User: The target is a head-tail joining protein from Alphaproteobacteria. Its site mixes small alanines and oily side chains with charged groups on a helix, strands and loops. How can a minibinder bury the oily parts without stranding a charge?

Target: MSAFSRAVDAAFRNVDIASDAIYQVGGAGLQTNVRVILSSPDRVAQFSSGRFVVDSVGLEVRVADAPELAVDDMFIIGTDTYVVIGAPERDSQRLVWSAEVKLAV

Starting binder: SEKEKIKSLINSLQKKVPGEAKVDVDDEDDEDVLIEILVSLITKYNKKDVSKIFKNFADEGKEIDDDEFFDKLLKLVQ

Backbone model:
């Protein structure tokens, strides 16, 4: 196992970097406990005119923890539920999924 | 050795983060513990999400061997 992959695993174990989440495929049925990293949104553009609101968050989860990650999958973190809204992207090393998620309303 | 490279990186990062309590790693023999310390320090030093940093490393192409990984980290902490 490469030093890089071990560093990725260490990041997902770190309590200041990653959070505990309940992963639920398609938002229903079986739930599993996984570690996830929420990325701060780069920007949420807010206009008082109401024309455009961006309210999405980056979420990373290891491929081994969610091998079939897809749109409509859900992550419950504390009292918040996030839904995957765009096709997840896997890094070229196949270690981590990156997904765009939003708070479920 | 790989452990000594990791210890050197940790010591370099600790010099860049003044006011933090220093961790003495000279006697640490567990490589996984050393990697956990290194990851924590990278987050504190760079003030960027560590996942974004590692994603950038991974997206630069093919498999990253250990020497390449440590070289990238050395450049990050300069």
């Amino acid at each position: 196992m490469s030093a890089f992959s071990r560093a990725v695993d260490a990041a997902f174990r770190n309590v200041d970097i990653a959070s505990d989440a309940i992963y639920q495929v398609g938002g229903a049925g079986l739930q599993t406990n996984v570690r996830v990293i929420l990325s701060s949104p780069d920007r949420v553009a807010q206009f008082s005119s109401g024309r455009f609101v961006v309210d999405s968050v980056g979420l990373e989860v290891r491929v081994a923890d969610a091998p079939e990650l897809a749109v409509d999958d859900m992550f419950i973190i504390g009292t918040d539920t996030y839904v995957v809204i765009g096709a997840p992207e896997r890094d070229s090393q196949r270690l981590v999924w990156s997904a765009e998620v939003k708070l479920a309303v | 050795s790989e452990k000594e490279k990791i210890k050197s990186l940790i010591n370099s990062l600790q010099k860049k983060v003044p006011g933090e309590a220093k961790v003495d790693v000279d006697d640490e023999d567990d490589e996984d513990v050393l990697i956990e310390i290194l990851v924590s320090l990278i987050t504190k030093y760079n003030k960027k999400d560590v996942s974004k940093i590692f994603k950038n490393f991974a997206d630069e192409g093919k498999e990253i061997d250990d020497d390449e990984f440590f070289d990238k980290l050395l450049k990050l902490v300069q």

Model: Each round tests swaps in the parent sequence, the best binder so far. All structures and binding effects here are inferred by computation, not observed.

User: Binder V39 rests on target A7, A10 and A11, F57 on F4 and F70 on A3, while E63 grazes Q93. Would you expect V39A, F57Y, E63Q and F70A to loosen the hold?

Model: Yes, the predicted hold loosens greatly, with no reliable placement of the binder. Trimming two hydrophobic side chains may be responsible, though no swap is isolated.

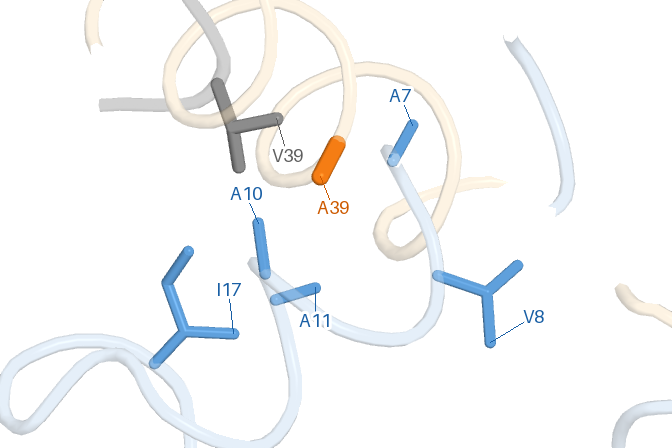
V39A near target A7, A10 and A11, with the old side chain gray, the new orange and target residues blue. In every panel, a dashed line is a polar contact in that particular model; some don't hold up in repeat predictions, and the text doesn't count them.

User: Binder S51 touches target I37 and hydrogen-bonds to E60. Should S51L be avoided?

Model: No, it boosts predicted binding and is kept. Leucine contacts target V8, F12, I37 and E60, and binder K55 gains a salt bridge to target E60. Filling this oily patch probably outweighs the lost hydrogen bond and some lost packing around target F4 and V8.

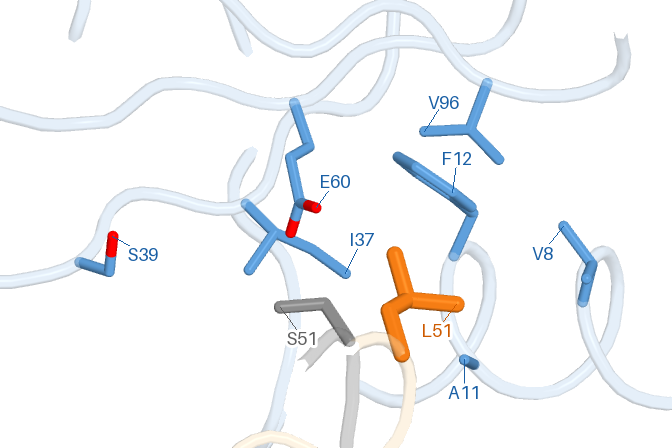
S51L among target V8, F12, I37 and E60.

User: Binder V39 covers target A7, A10 and A11, K52 pairs with D42, K55 meets E60, D91 and S98, and E63 brushes Q93. How do V39I, K52Y, K55R and E63P affect recognition?

Model: Predicted recognition suffers. I39 misses target A10, Y52 has no lasting contact, R55 keeps only its hydrogen bond to S98, and P63 still brushes Q93. Losing both lysines' salt bridges plausibly contributes.

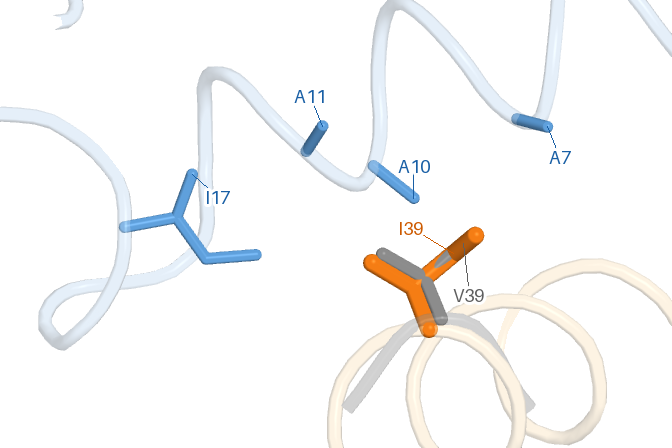
V39I beside target A7, A10 and A11.

User: Binder E36 forms a salt bridge with target R13, and T43 leans on I17. Would the E36D, T43H variant lose grip?

Model: No, its modelled grip tightens, making it the parent sequence. Both contacts persist. Binder E2 and D66 now pair with target R6, while binder D32 lets go. The shorter acid or the broader histidine may fit better, but their effects cannot be separated.

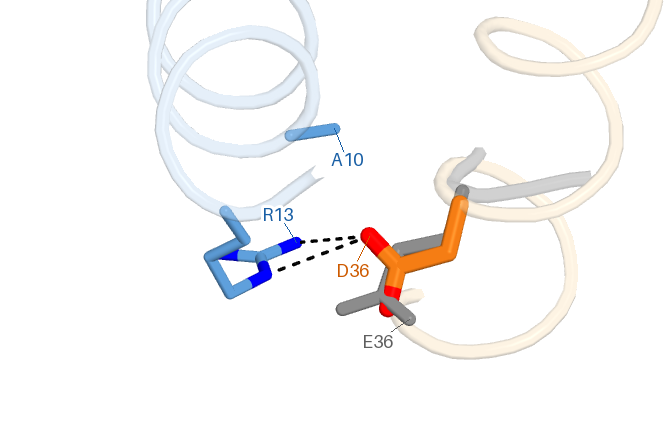
E36D near target A10 and R13.

User: Binder D36 pairs with target R13, D49 lies near E60, L51 fills the oily patch, and F69 covers A3, F4 and A7. Are D36A, D49K, L51E and F69S likely to hurt?

Model: Yes, they are predicted to hurt badly, leaving the binder's position uncertain. One suspect is glutamate in an oily patch beside acidic target E60, though a salt bridge and an aromatic ring also go.

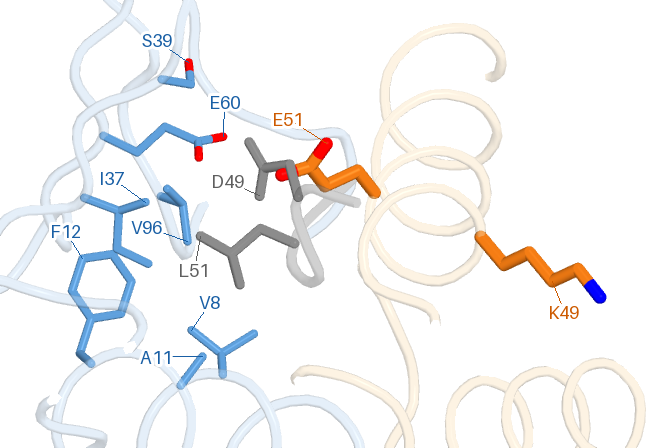
L51E and D49K laid onto the earlier pose, near target F12, I37 and E60.

User: Binder E2 pairs with target R6, F54 and F69 both cover F4 and A7, and E63 skims Q93. Would E2F, F54N, E63D and F69S loosen the hold?

Model: Yes, the computed hold is far looser. F2 reaches target A3, N54 keeps only F4, D63 skims the target's N-terminus, and S69 disengages. Small polar groups probably cannot replace the rings' hydrophobic cover.

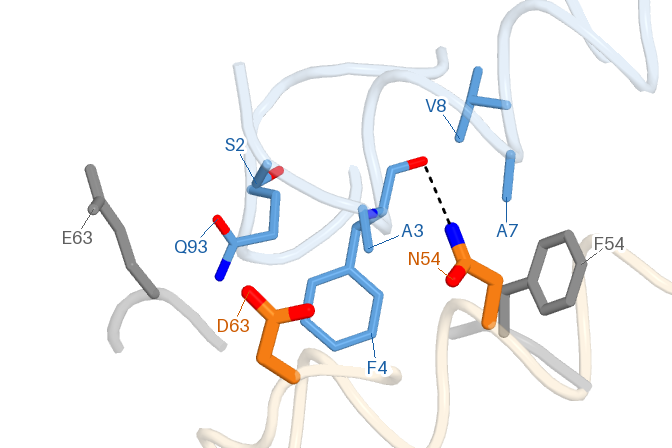
F54N and E63D near target A3, F4 and A7.

User: Binder V39 sits on target A7, A10 and A11, and K62's backbone hydrogen-bonds to Q93. Should V39A with K62E be avoided?

Model: Yes, predicted binding drops sharply. E62 retains the backbone bond, but A39 only grazes target A10 and I17. Alanine seems too short to meet a surface of alanines, although the charge reversal may also matter.

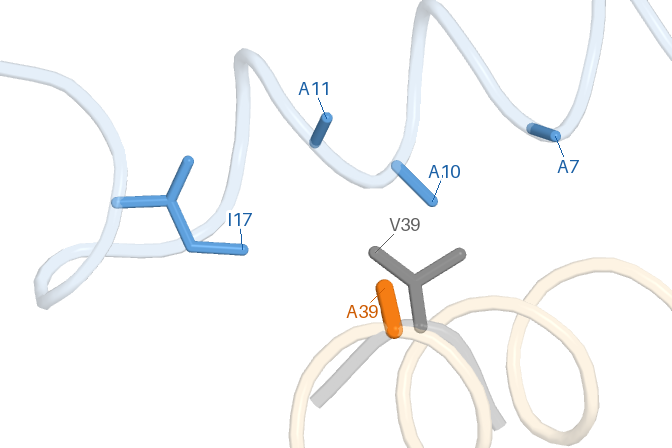
V39A facing target A7, A10, A11 and I17.

User: Binder I35 lies against target R6, and F70 against A3. What do I35D and F70Q do to recognition?

Model: Predicted recognition suffers severely, and no dependable arrangement emerges. Aspartate might seem to suit arginine, but these positions probably need nonpolar bulk, whether for the interface or the binder's own fold.

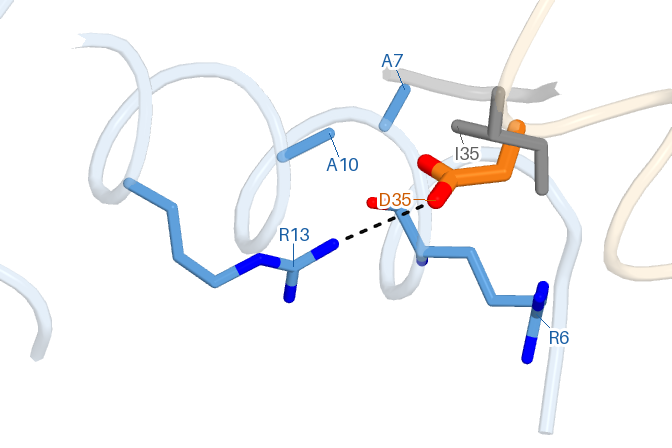
I35D near target R6, A7 and A10.

User: Binder A58 nestles against target Q93. Would the A58M variant lose grip?

Model: Yes, its predicted grip loosens greatly, and the complex cannot be modelled with confidence. This swap acts alone, suggesting there is little room for a long side chain beside that target loop.

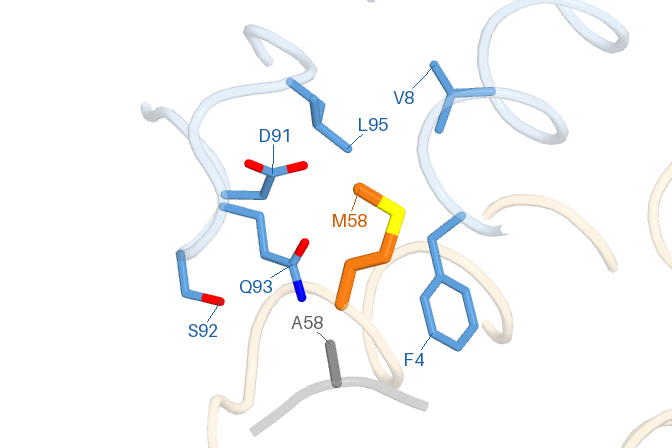
A58M near target F4, D91, S92 and Q93.

User: Binder I64 touches target F4, while D66 hydrogen-bonds to A3's backbone and pairs with R6. Are I64H and D66V likely to hurt?

Model: Yes, the predicted damage is large, with no trustworthy placement. Valine's side chain cannot hydrogen-bond, and histidine is a more polar neighbour for target F4, so either could be responsible.

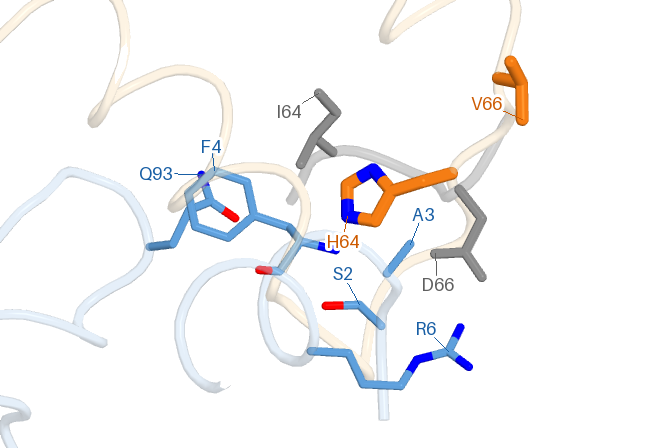
D66V and I64H laid onto the earlier pose, near target A3, F4 and R6.

User: Binder V33 has no regular target contact, and V50 rests on target I17. Would you expect V33K and V50P to loosen the hold?

Model: No, the predicted hold tightens, and both carry forward. K33 stays clear, P50 keeps target I17, and binder H43 adds target D16, though a salt bridge to target D42 goes. Proline often suits the start of a helix, as here, but the contacts alone do not explain the gain.

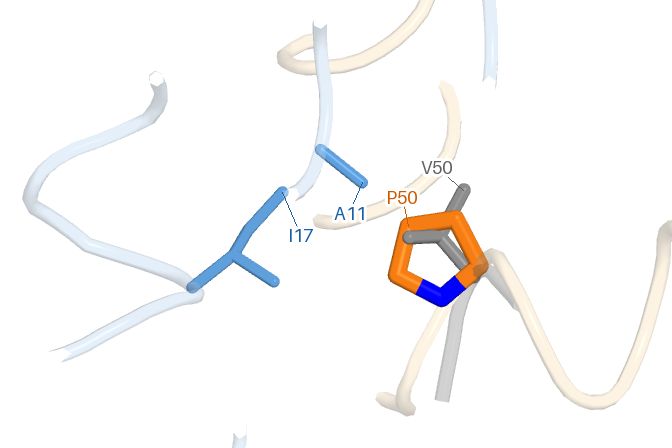
V50P beside target A11 and I17.

User: Binder E63 grazes target Q93, and D66 hydrogen-bonds to A3's backbone. Should E63M with D66E be avoided?

Model: Yes, computed binding falls steeply. M63 makes no lasting contact, and E66 touches target A3 without the hydrogen bond. Binder K62 and I64 also lose their contacts. Aspartate's shorter reach may be what anchors this end.

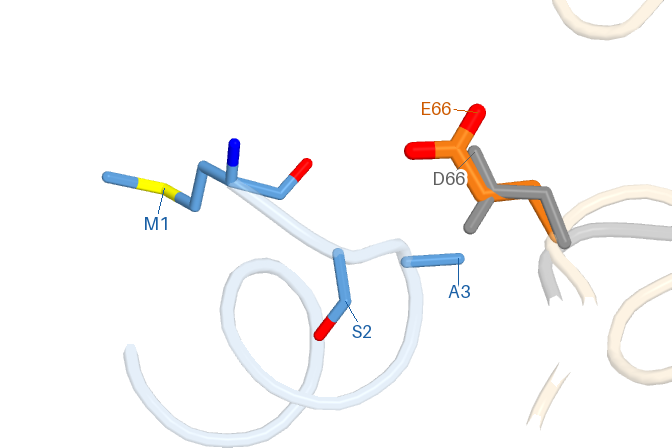
D66E near target M1, S2 and A3.

User: Binder S40 brushes target N14, while L41, N46 and L73 have no steady target partners. How do S40D, L41A, N46Q and L73I affect recognition?

Model: Predicted recognition improves, and all four enter the parent sequence. D40 hydrogen-bonds to target N14, despite sitting near acidic D16. That bond may help, but the other three, still off the interface, could act through the fold.

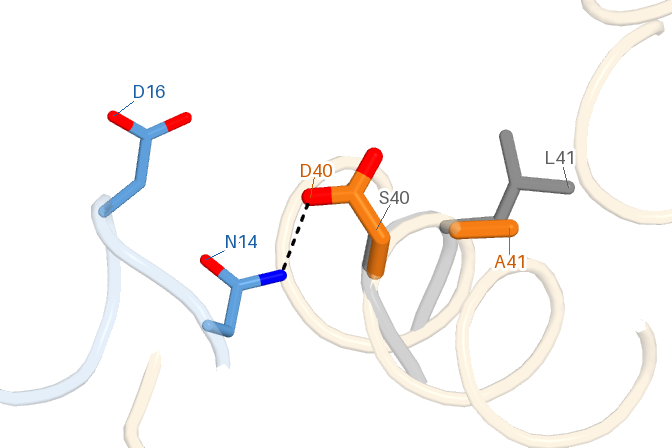
S40D and L41A, shown with target N14 and D16.

User: Binder I35 now contacts target R6 and A7, and D49 lies near like-charged E60. Would the I35V, D49F variant lose grip?

Model: Yes, its modelled grip loosens a great deal. F49 reaches target I17 and I37, but V35 loses A7 and binder L51 loses target A11. The new ring apparently fails to offset thinner packing along the target helix, or itself disturbs the fit.

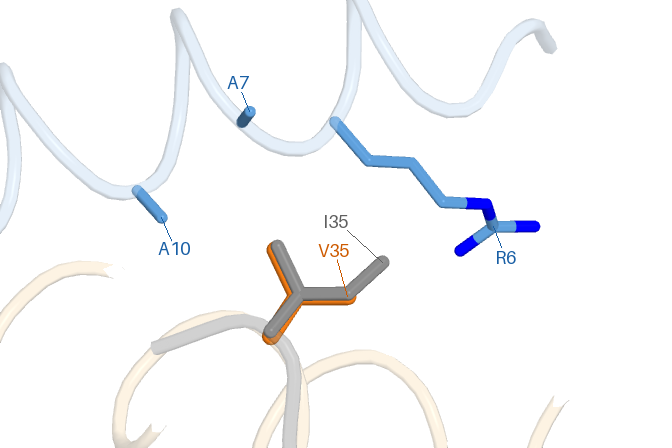
I35V beside target R6, A7 and A10.

User: Binder D32 currently forms a salt bridge with target R6. Is D32N likely to hurt?

Model: No, the predicted interaction stays about the same, and the parent sequence stands. N32 only brushes target R6 and R13. The bridge seems dispensable, perhaps because binder E31 also pairs with that arginine.

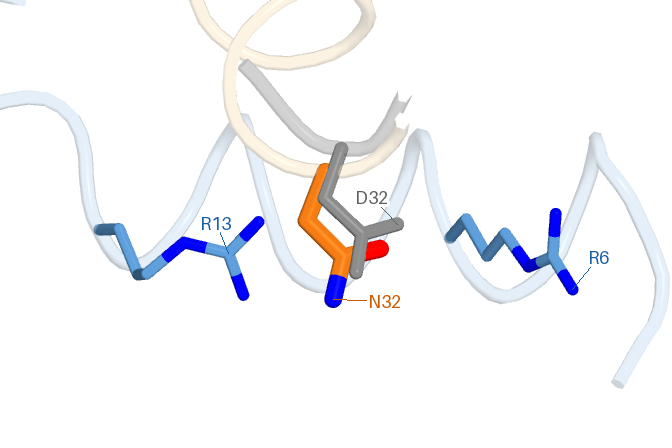
D32N near target R6 and R13.

User: Binder D59 skims target S92 and Q93. Would D59K loosen the hold?

Model: No, the predicted hold is essentially unchanged, and the swap is not kept. Lysine skims the same residues, so charge probably matters little at this peripheral position.

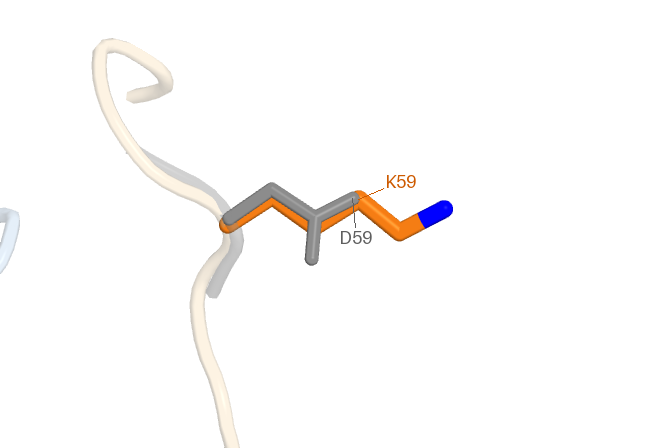
D59K, with no target residue close enough to draw.

User: Binder E31 pairs with target R6, L51 fills the oily patch, E63 grazes Q93, and D66 bonds to A3's backbone. Should E31D, L51W, E63S and D66W be avoided?

Model: Yes, predicted binding plunges. D31 loses the salt bridge, W66 loses the hydrogen bond, and S63 still grazes target Q93. W51 keeps target V8, E60 and V96 but misses A11, F12 and I37, suggesting tryptophan is too bulky to settle in.

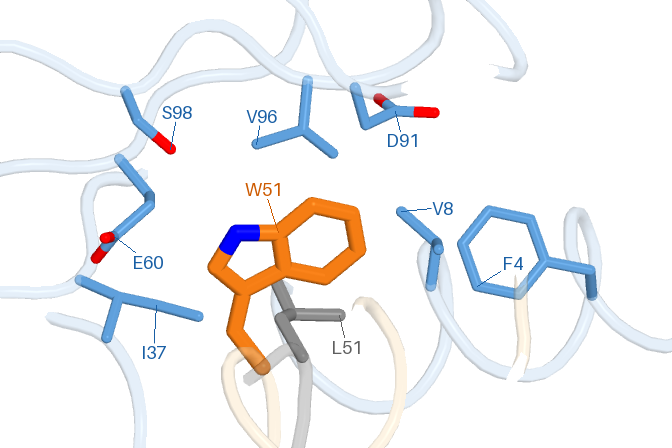
L51W among target V8, I37, E60 and V96.

User: Binder K52 now brushes target S39 and E60, while F54, I64 and F69 surround F4. What do K52Y, F54M, I64M and F69L do to recognition?

Model: Predicted recognition suffers greatly. M54 keeps target F4 and A7, but Y52 and M64 disengage, and L69 only skims A3 and F4. Shape appears to matter here as well as oiliness.

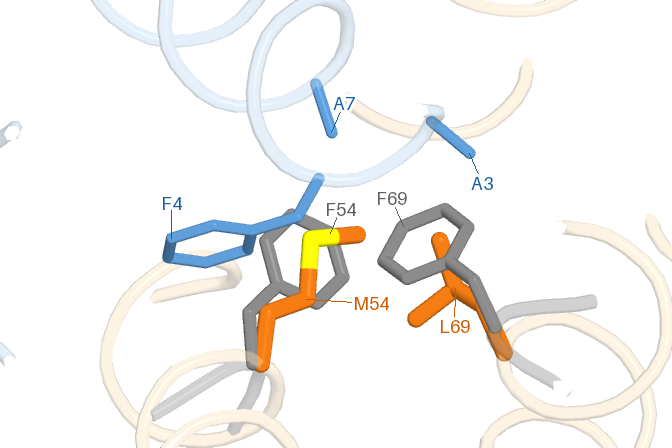
F69L and F54M around target A3, F4 and A7.

User: Binder F54 covers target F4 and A7, while K44 grazes D16, K52 grazes S39 and E60, and D59 grazes S92 and Q93. Would the K44R, K52E, F54H, D59E variant lose grip?

Model: Yes, its computed grip is far looser. R44, E52 and E59 have no lasting contacts. H54 keeps target F4 but trades A7 for D91 and Q93, so a polar ring may be a poor substitute.

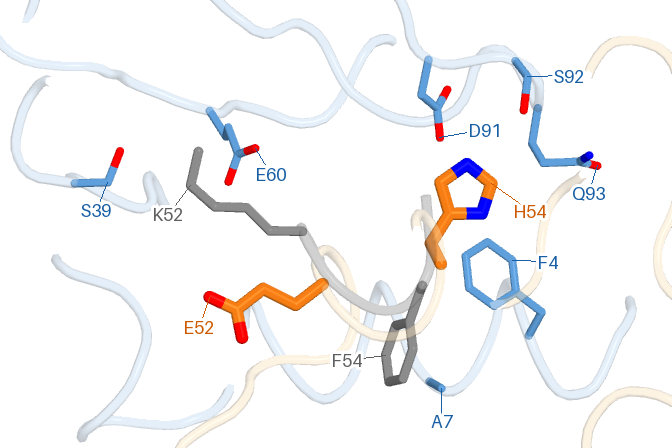
F54H and K52E near target F4, A7, E60 and D91.

User: Which design is best overall, and what does this target want?

Model: The best carries V33K, E36D, S40D, L41A, T43H, N46Q, V50P, S51L and L73I. It is predicted to bind far better than the start, with a confidently modelled interface.

Final binder: SEKEKIKSLINSLQKKVPGEAKVDVDDEDDEDKLIDILVDAIHKYQKKDPLKIFKNFADEGKEIDDDEFFDKILKLVQ

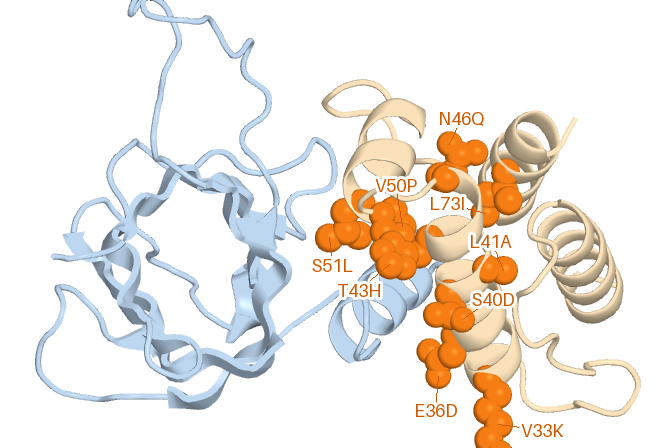
The whole final complex, target pale blue and binder pale orange, with side chains changed from the start as orange spheres.

The predictions favor closely fitted hydrophobic side chains. Binder L51, the one improvement tested alone, fills the patch around target V8, F12 and I37. Binder I35 and V39 cover the target helix's alanines, while binder F54, I64, F69 and F70 enclose target A3 and F4.

Around this core they favor specific polar partners: binder D66 for target A3's backbone, E31 for R6, D36 for R13, D40 for N14 and K55 for E60. Binder H43 and P50 cover target I17, and positions 32 and 59 tolerate the charge changes tried.

They disfavor lengthening binder A58 to methionine. Less certainly, since those swaps come in groups, they disfavor charge or great bulk at 51, shrinking 35 or 39, and replacing F54, F69 or D66.